# Mutations at the interface of a minibinder with TrmO

## Starting design

The starting design is a 67-residue helical minibinder with no reliably predicted position on its target, the tRNA (N6-threonylcarbamoyladenosine(37)-N6)-methyltransferase TrmO from Anaerolineaceae. All structures and binding effects described here are computed, not measured.

Target sequence: MTEFKPIGLIHTPNTDKSLTPIQSARSDLPGTVEVFSQYTEGLQGLEEFSHIFVFYEFHKSEKDIALLVNPYLDEKKHGLFATRFPCRPNPLGFSVVRLVTRKENILFISGADMLDGSPLLDIKPYIPEFDVFDATRTGWFKNRSVK

Starting binder: MSEEYAKIFIKNMDKVIERIVKSNNKKAKKLFFKLFGFMMKWGKYLDKKSFEKMAKEAAKVVYEALK

Predicted structure:
């Protein structure tokens, strides 16, 4: 059994903007990650990283799952796992956010592109040596604007 | 610059944050998180002294909600 439990809540200004299959541009919106207090000790040293992964649940995604989806209203459908569409068997989202600072169990972040109240599932440090690759093909994202 | 303004906000909210961390008051928590988001989004248009003044006023608002 692979059941995950929330370890916190993410607070953002995004109350209605929920189901974007593609993150269009890097957000500079502020937010907070409230880690449940029993996990506070696990945040030690996290401030030494300017950027972190936050893993969260798309908690308001529909339960009806399609394996072929059209994330940008284009004419072509894509396999669900070739997209970031939130309606999926395990509605897992992730974002790389800037960690501005930490106060106890509260992380103050920039780049919050998830829905307000998203359950936090996990945090990992962003490490460019591990996480950055020169992508040679980007599928349906090719020619999309990063603005 | 955004990091500097966040630090100014948090410095001026320090005692309120301490109470928020330990509080079961959902209304006060929601207000605090909303004020942080608002001030960080719009505070970039203020000079540092004006932003700090607003952070102090925001602290008073959250403190009253915690009573």

Each step mutates the template, meaning the best design so far, and is compared with it.

## Helix 2 and the surface around target Pro30 and Thr32

Step 1 introduces Lys41Phe in helix 2, where the lysine has no contacts that can be assigned. The mutation is predicted to favor binding and enters the template. The binder now takes a defined position, with Phe41 against target Leu29, suggesting that a nonpolar ring suits this loop better than a charged amine.

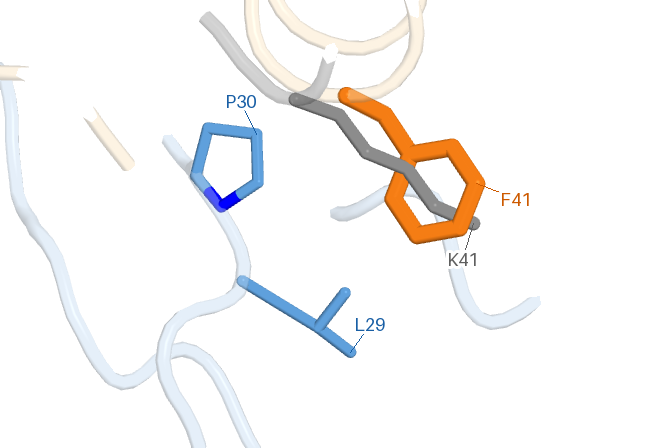
Lys41Phe beside target Leu29 and Pro30, with the old side chain in gray, the new one in orange and target residues in blue. Dashes in these pictures mark polar contacts in a single prediction; the description keeps to bonds found in a majority of the models.

Step 2 combines Phe32Leu and Phe33Leu. Binder Phe32 rests on target Phe108, while Phe33 touches target His11, Thr32, Glu34 and Ile106. According to the prediction, the pair makes the binder worse at holding the target, and it is dropped. The binder's placement becomes uncertain. Leucine may be too small to replace these rings, although this step cannot separate the two mutations.

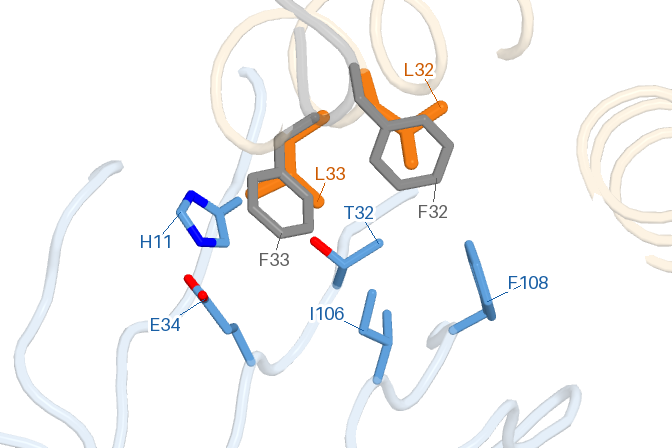
Phe32Leu and Phe33Leu, overlaid on the earlier pose, with target His11, Thr32, Glu34, Ile106 and Phe108.

Step 3 applies Lys29Arg to a binder lysine that forms a salt bridge with target Glu34. The change seems not to matter for predicted binding, so lysine stays. Arginine keeps the salt bridge while a few contacts shift elsewhere, implying that either positive side chain serves.

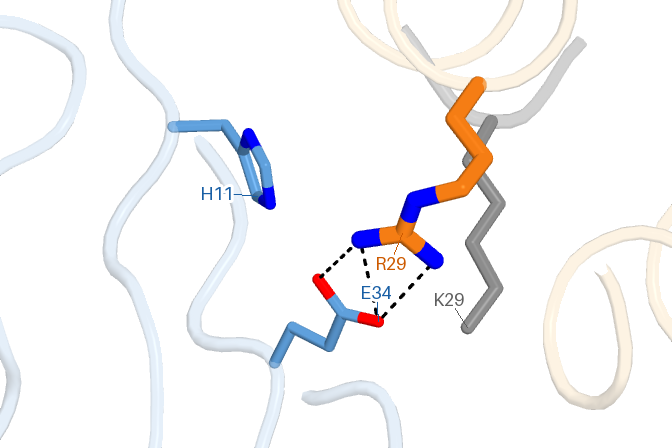
Lys29Arg with target His11 and Glu34.

Step 4 makes Gly37Leu, at a glycine that only grazes target Pro30. The mutation is predicted to enhance affinity and is retained. Leu37 contacts target Thr12, Pro13, Pro30 and Gly31, and helix 1 gains contacts with target Thr101 and Lys103, though binder Phe36 leaves target Gly31. Leucine probably fills vacant space between the prolines and may also steady the helix.

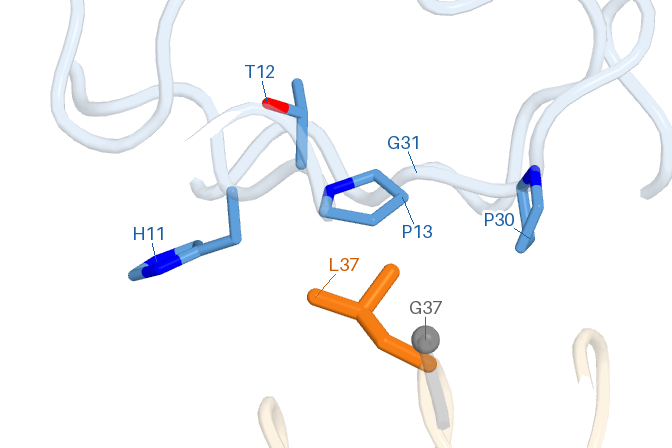
Gly37Leu with target His11, Thr12, Pro13, Pro30 and Gly31.

Step 5 tests Phe33Leu alone, replacing the ring that spans target His11, Thr32, Glu34 and Ile106. The computed verdict is a large loss, and phenylalanine stays. The variant has no dependable binding position. Hydrophobicity alone thus appears insufficient, and a broad, flat ring is probably needed to cover these strand residues.

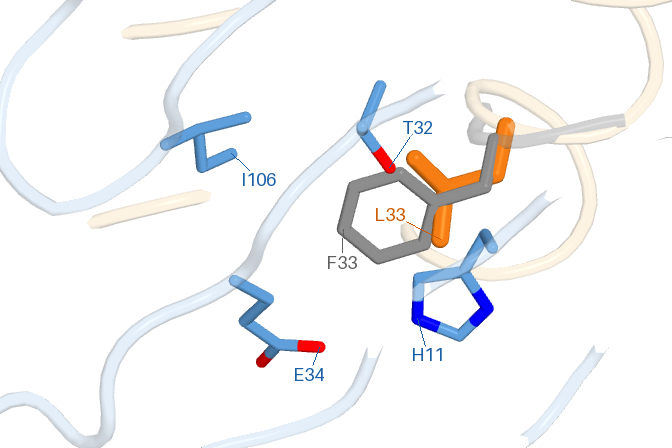
Phe33Leu with target His11, Thr32, Glu34 and Ile106.

## The N-terminus and helix 1

Step 6 introduces Met1Ala. Binder Met1 lies against target Pro30, Val100 and Ser110 and forms a backbone-to-backbone hydrogen bond with target Asp28. The mutation produces a loss in modelled binding and is discarded. Ala1 keeps no persistent contact, even through its backbone, so the long side chain probably holds the terminus where that bond can form.

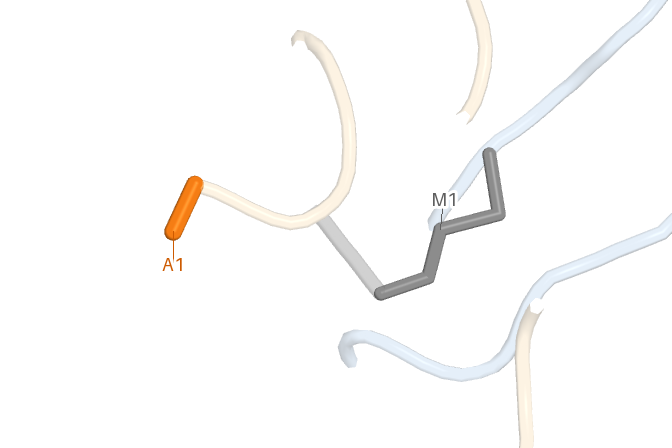
Met1Ala, with the old binder overlaid on the new pose and no target residue near enough to draw.

Step 7 pairs Ile10Val with Asn12Glu. Binder Ile10 touches target Thr101, Lys103 and Phe108, whereas Asn12 has no lasting target contact. Together the mutations favor predicted binding, and both are carried forward. Val10 keeps the same partners and Glu12 gains none. Elsewhere, binder Glu18 forms a salt bridge with target Lys103, and Met1 reaches target Ile109. A small repositioning may explain the gain, but neither mutation can be credited alone.

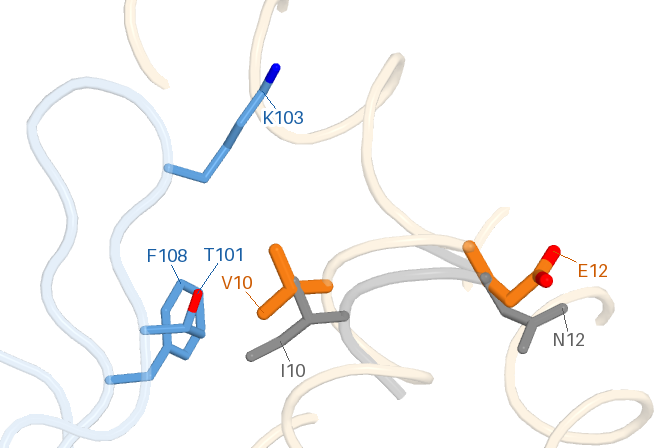
Ile10Val and Asn12Glu with target Thr101, Lys103 and Phe108.

## Contacts along both helices

Step 8 combines Glu3Tyr and Met40Gly. Binder Glu3 lies against target Arg98 and Val100, forming a salt bridge with the arginine, and Met40 covers target Pro30. The prediction makes the binder far worse at holding the target, so both are rejected. No clear placement remains. Losing the charge pair, uncovering the proline or loosening helix 2 with glycine could each contribute.

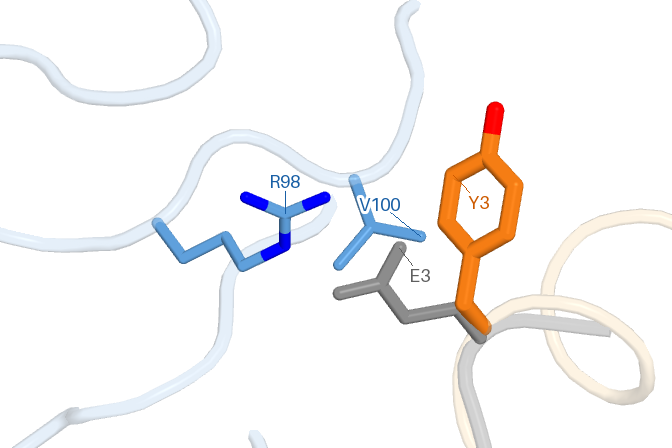
Glu3Tyr, overlaid on the earlier pose, with target Arg98 and Val100.

Step 9 applies Phe36Tyr to a ring touching target Gly31, Thr32 and Phe108. The mutation seems to make little difference to modelled binding and is not kept. Tyr36 retains the Thr32 and Phe108 contacts but leaves Gly31, and binder Met1 loses target Val100 and Ile109. The added hydroxyl appears to be tolerated without benefit.

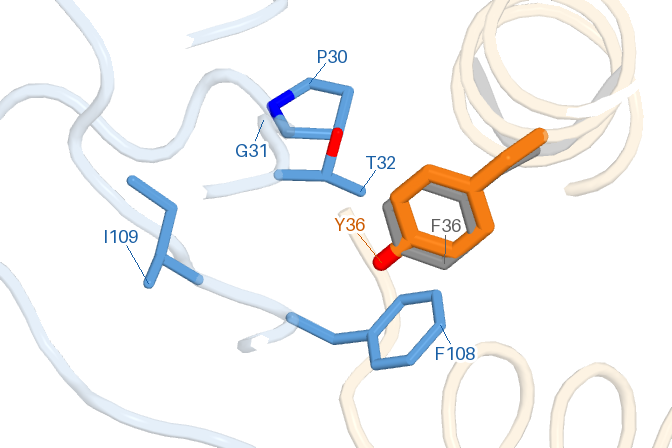
Phe36Tyr with target Pro30, Gly31, Thr32, Phe108 and Ile109.

Step 10 makes Ser2Asn and Val21Ala. Binder Ser2 has no consistent partner, while Val21 meets target Glu104, Asn105 and Ile106. The pair is predicted to enhance affinity and joins the template. Asn2 also lacks a steady partner, and Ala21 touches only Glu104. A smaller residue may sit more easily against this polar loop, but the contacts do not explain the gain or show which mutation supplies it.

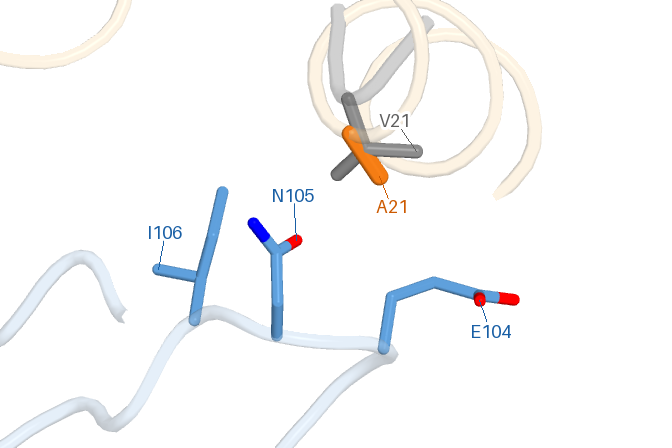
Val21Ala with target Glu104, Asn105 and Ile106.

Step 11 introduces Ala6Gly in helix 1, where the alanine just brushes target Val100. The computed result is a large loss, and alanine stays. The binder no longer settles in a definite position. So light a contact hardly accounts for this, and glycine may instead destabilize the start of the helix that presents Met1 and Glu3.

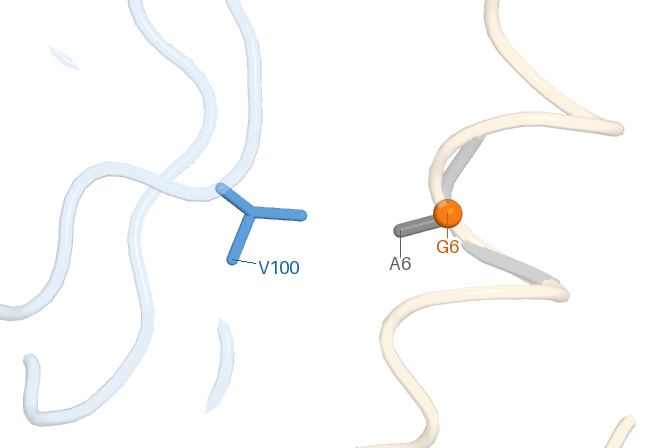
Ala6Gly, overlaid on the earlier pose, with target Val100.

## Binder residues around target Pro30

Step 12 combines Phe36Trp and Phe41Trp. Binder Phe36 contacts target Gly31, Thr32 and Phe108, and Phe41 now contacts target Pro13, Leu29 and Pro30. The pair produces a large loss in predicted binding and is dropped. Trp36 adds a contact with Pro30 and a hydrogen bond to the Gly31 backbone, but Trp41 only skims Leu29. Binder Met1 also loses target Ile109, and Val10 loses target Lys103. The bulkier rings may disturb how the binder seats.

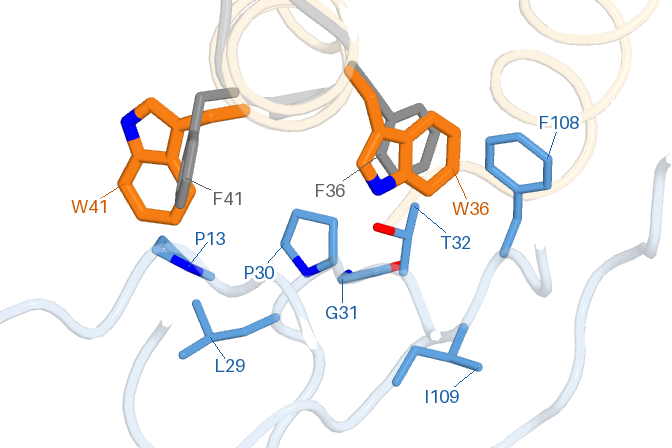
Phe36Trp and Phe41Trp with target Pro13, Leu29, Pro30, Gly31, Thr32, Phe108 and Ile109.

Step 13 tests Phe41Trp alone, again replacing the ring on target Pro13, Leu29 and Pro30. It is predicted to be binding-neutral, and the template stands. Trp41 makes no stable contact, while binder Phe9 and Glu18 gain packing against target Phe108 and Lys103, respectively. The preceding loss therefore probably arises from Trp36 or from the two tryptophans together.

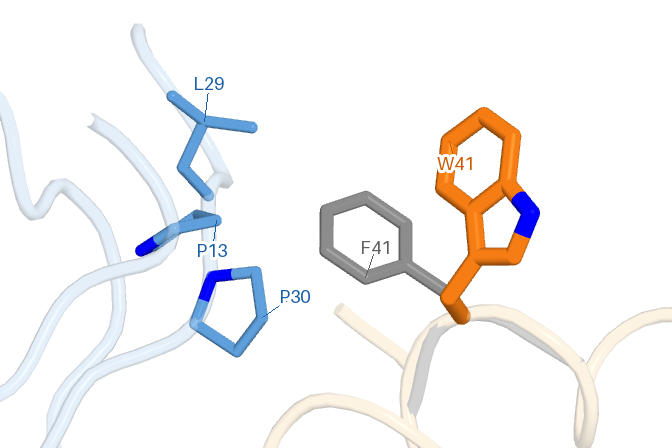
Phe41Trp with target Pro13, Leu29 and Pro30.

Step 14 pairs Met1Glu with Ala6Gly. Binder Met1 hydrogen-bonds through its backbone to target Asp28 and touches target Pro30, Val100 and Ile109, while Ala6 lightly meets Val100. According to the prediction, the binder holds the target far less well, and neither mutation is kept. Its position is again unresolved. Glutamate might fit poorly among nonpolar residues and beside Asp28, but Ala6Gly alone causes a large loss, so the effect of Met1Glu is unknown.

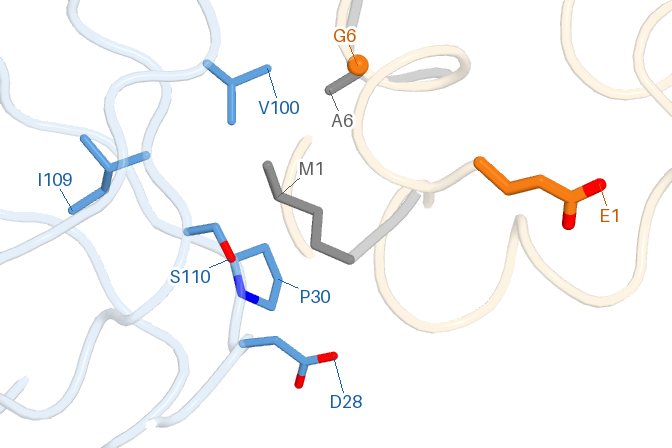
Met1Glu and Ala6Gly, overlaid on the earlier pose, with target Asp28, Pro30, Val100, Ile109 and Ser110.

Step 15 applies Phe41Ala, removing the ring that lies on target Pro13, Leu29 and Pro30. The change seems not to matter for computed binding and is not adopted. Ala41 has no regular target contact. Although Phe41 helps in step 1, it now appears dispensable, perhaps because binder Leu37 also covers both prolines.

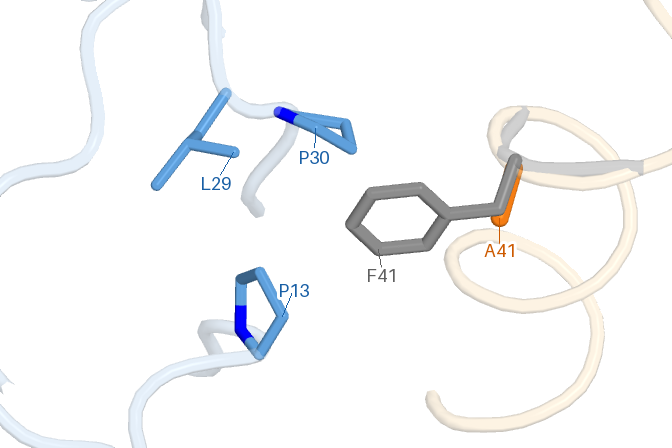
Phe41Ala with target Pro13, Leu29 and Pro30.

## Helix 1 beside target Glu104 and Phe108

Step 16 makes Phe9Ile and Ala21Ser. Binder Phe9 has marginal contact with target Phe108, and Ala21 rests on target Glu104. The pair is predicted to roughly preserve affinity, leaving the template unchanged. Ile9 has no steady partner, and Ser21 still meets Glu104. Binder Lys7 gains target Thr101, while Ile17 loses target Phe108. Both mutated positions seem to tolerate modest changes, though they are tested only together here.

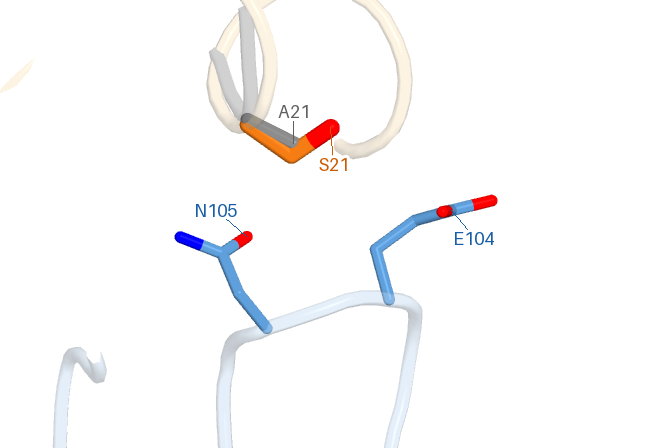
Ala21Ser with target Glu104 and Asn105.

## The resulting interface

The best design comes from step 10 and carries Ser2Asn, Ile10Val, Asn12Glu, Val21Ala, Gly37Leu and Lys41Phe. It is predicted to bind far better than the starting design, with a confidently modelled interface.

Final binder: MNEEYAKIFVKEMDKVIERIAKSNNKKAKKLFFKLFLFMMFWGKYLDKKSFEKMAKEAAKVVYEALK

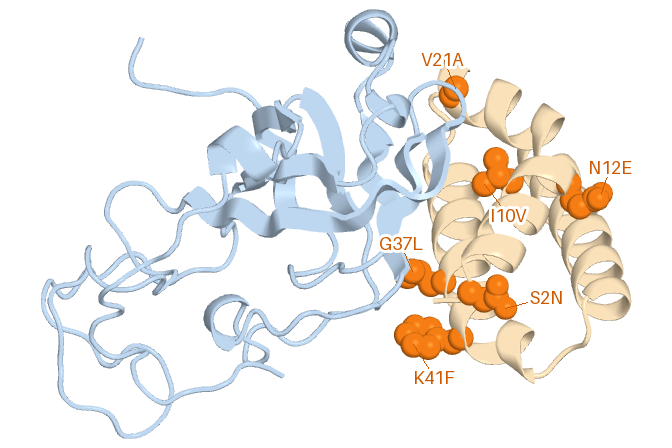
The final complex, with the target in pale blue, the binder in pale orange and side chains that differ from the start as orange spheres.

## What the target wants from a binder

The predictions favor nonpolar side chains of well-matched size over the target's strands and neighboring prolines. The best support is for phenylalanine at binder position 33, across target His11, Thr32, Glu34 and Ile106; leucine at 37, between target Pro13 and Pro30; methionine at 1, beside target Val100 and Ile109; and alanine rather than glycine at 6. Position 36 accepts phenylalanine or tyrosine, and position 41 is permissive once the remaining interface is established.

The favored design also places binder Val10, Ile17 and Phe32 on target Phe108, Met40 on target Pro30, and a small residue at 21 against target Glu104. Complementary charges accompany this packing: binder Glu3 pairs with target Arg98, Asp14 and Glu18 with target Lys103, and lysine or arginine at 29 with target Glu34. Most of these contacts are not tested individually.

The predictions argue against leucine at 33, alanine at 1, glycine at 6, tryptophans at both 36 and 41, and Glu3Tyr combined with Met40Gly.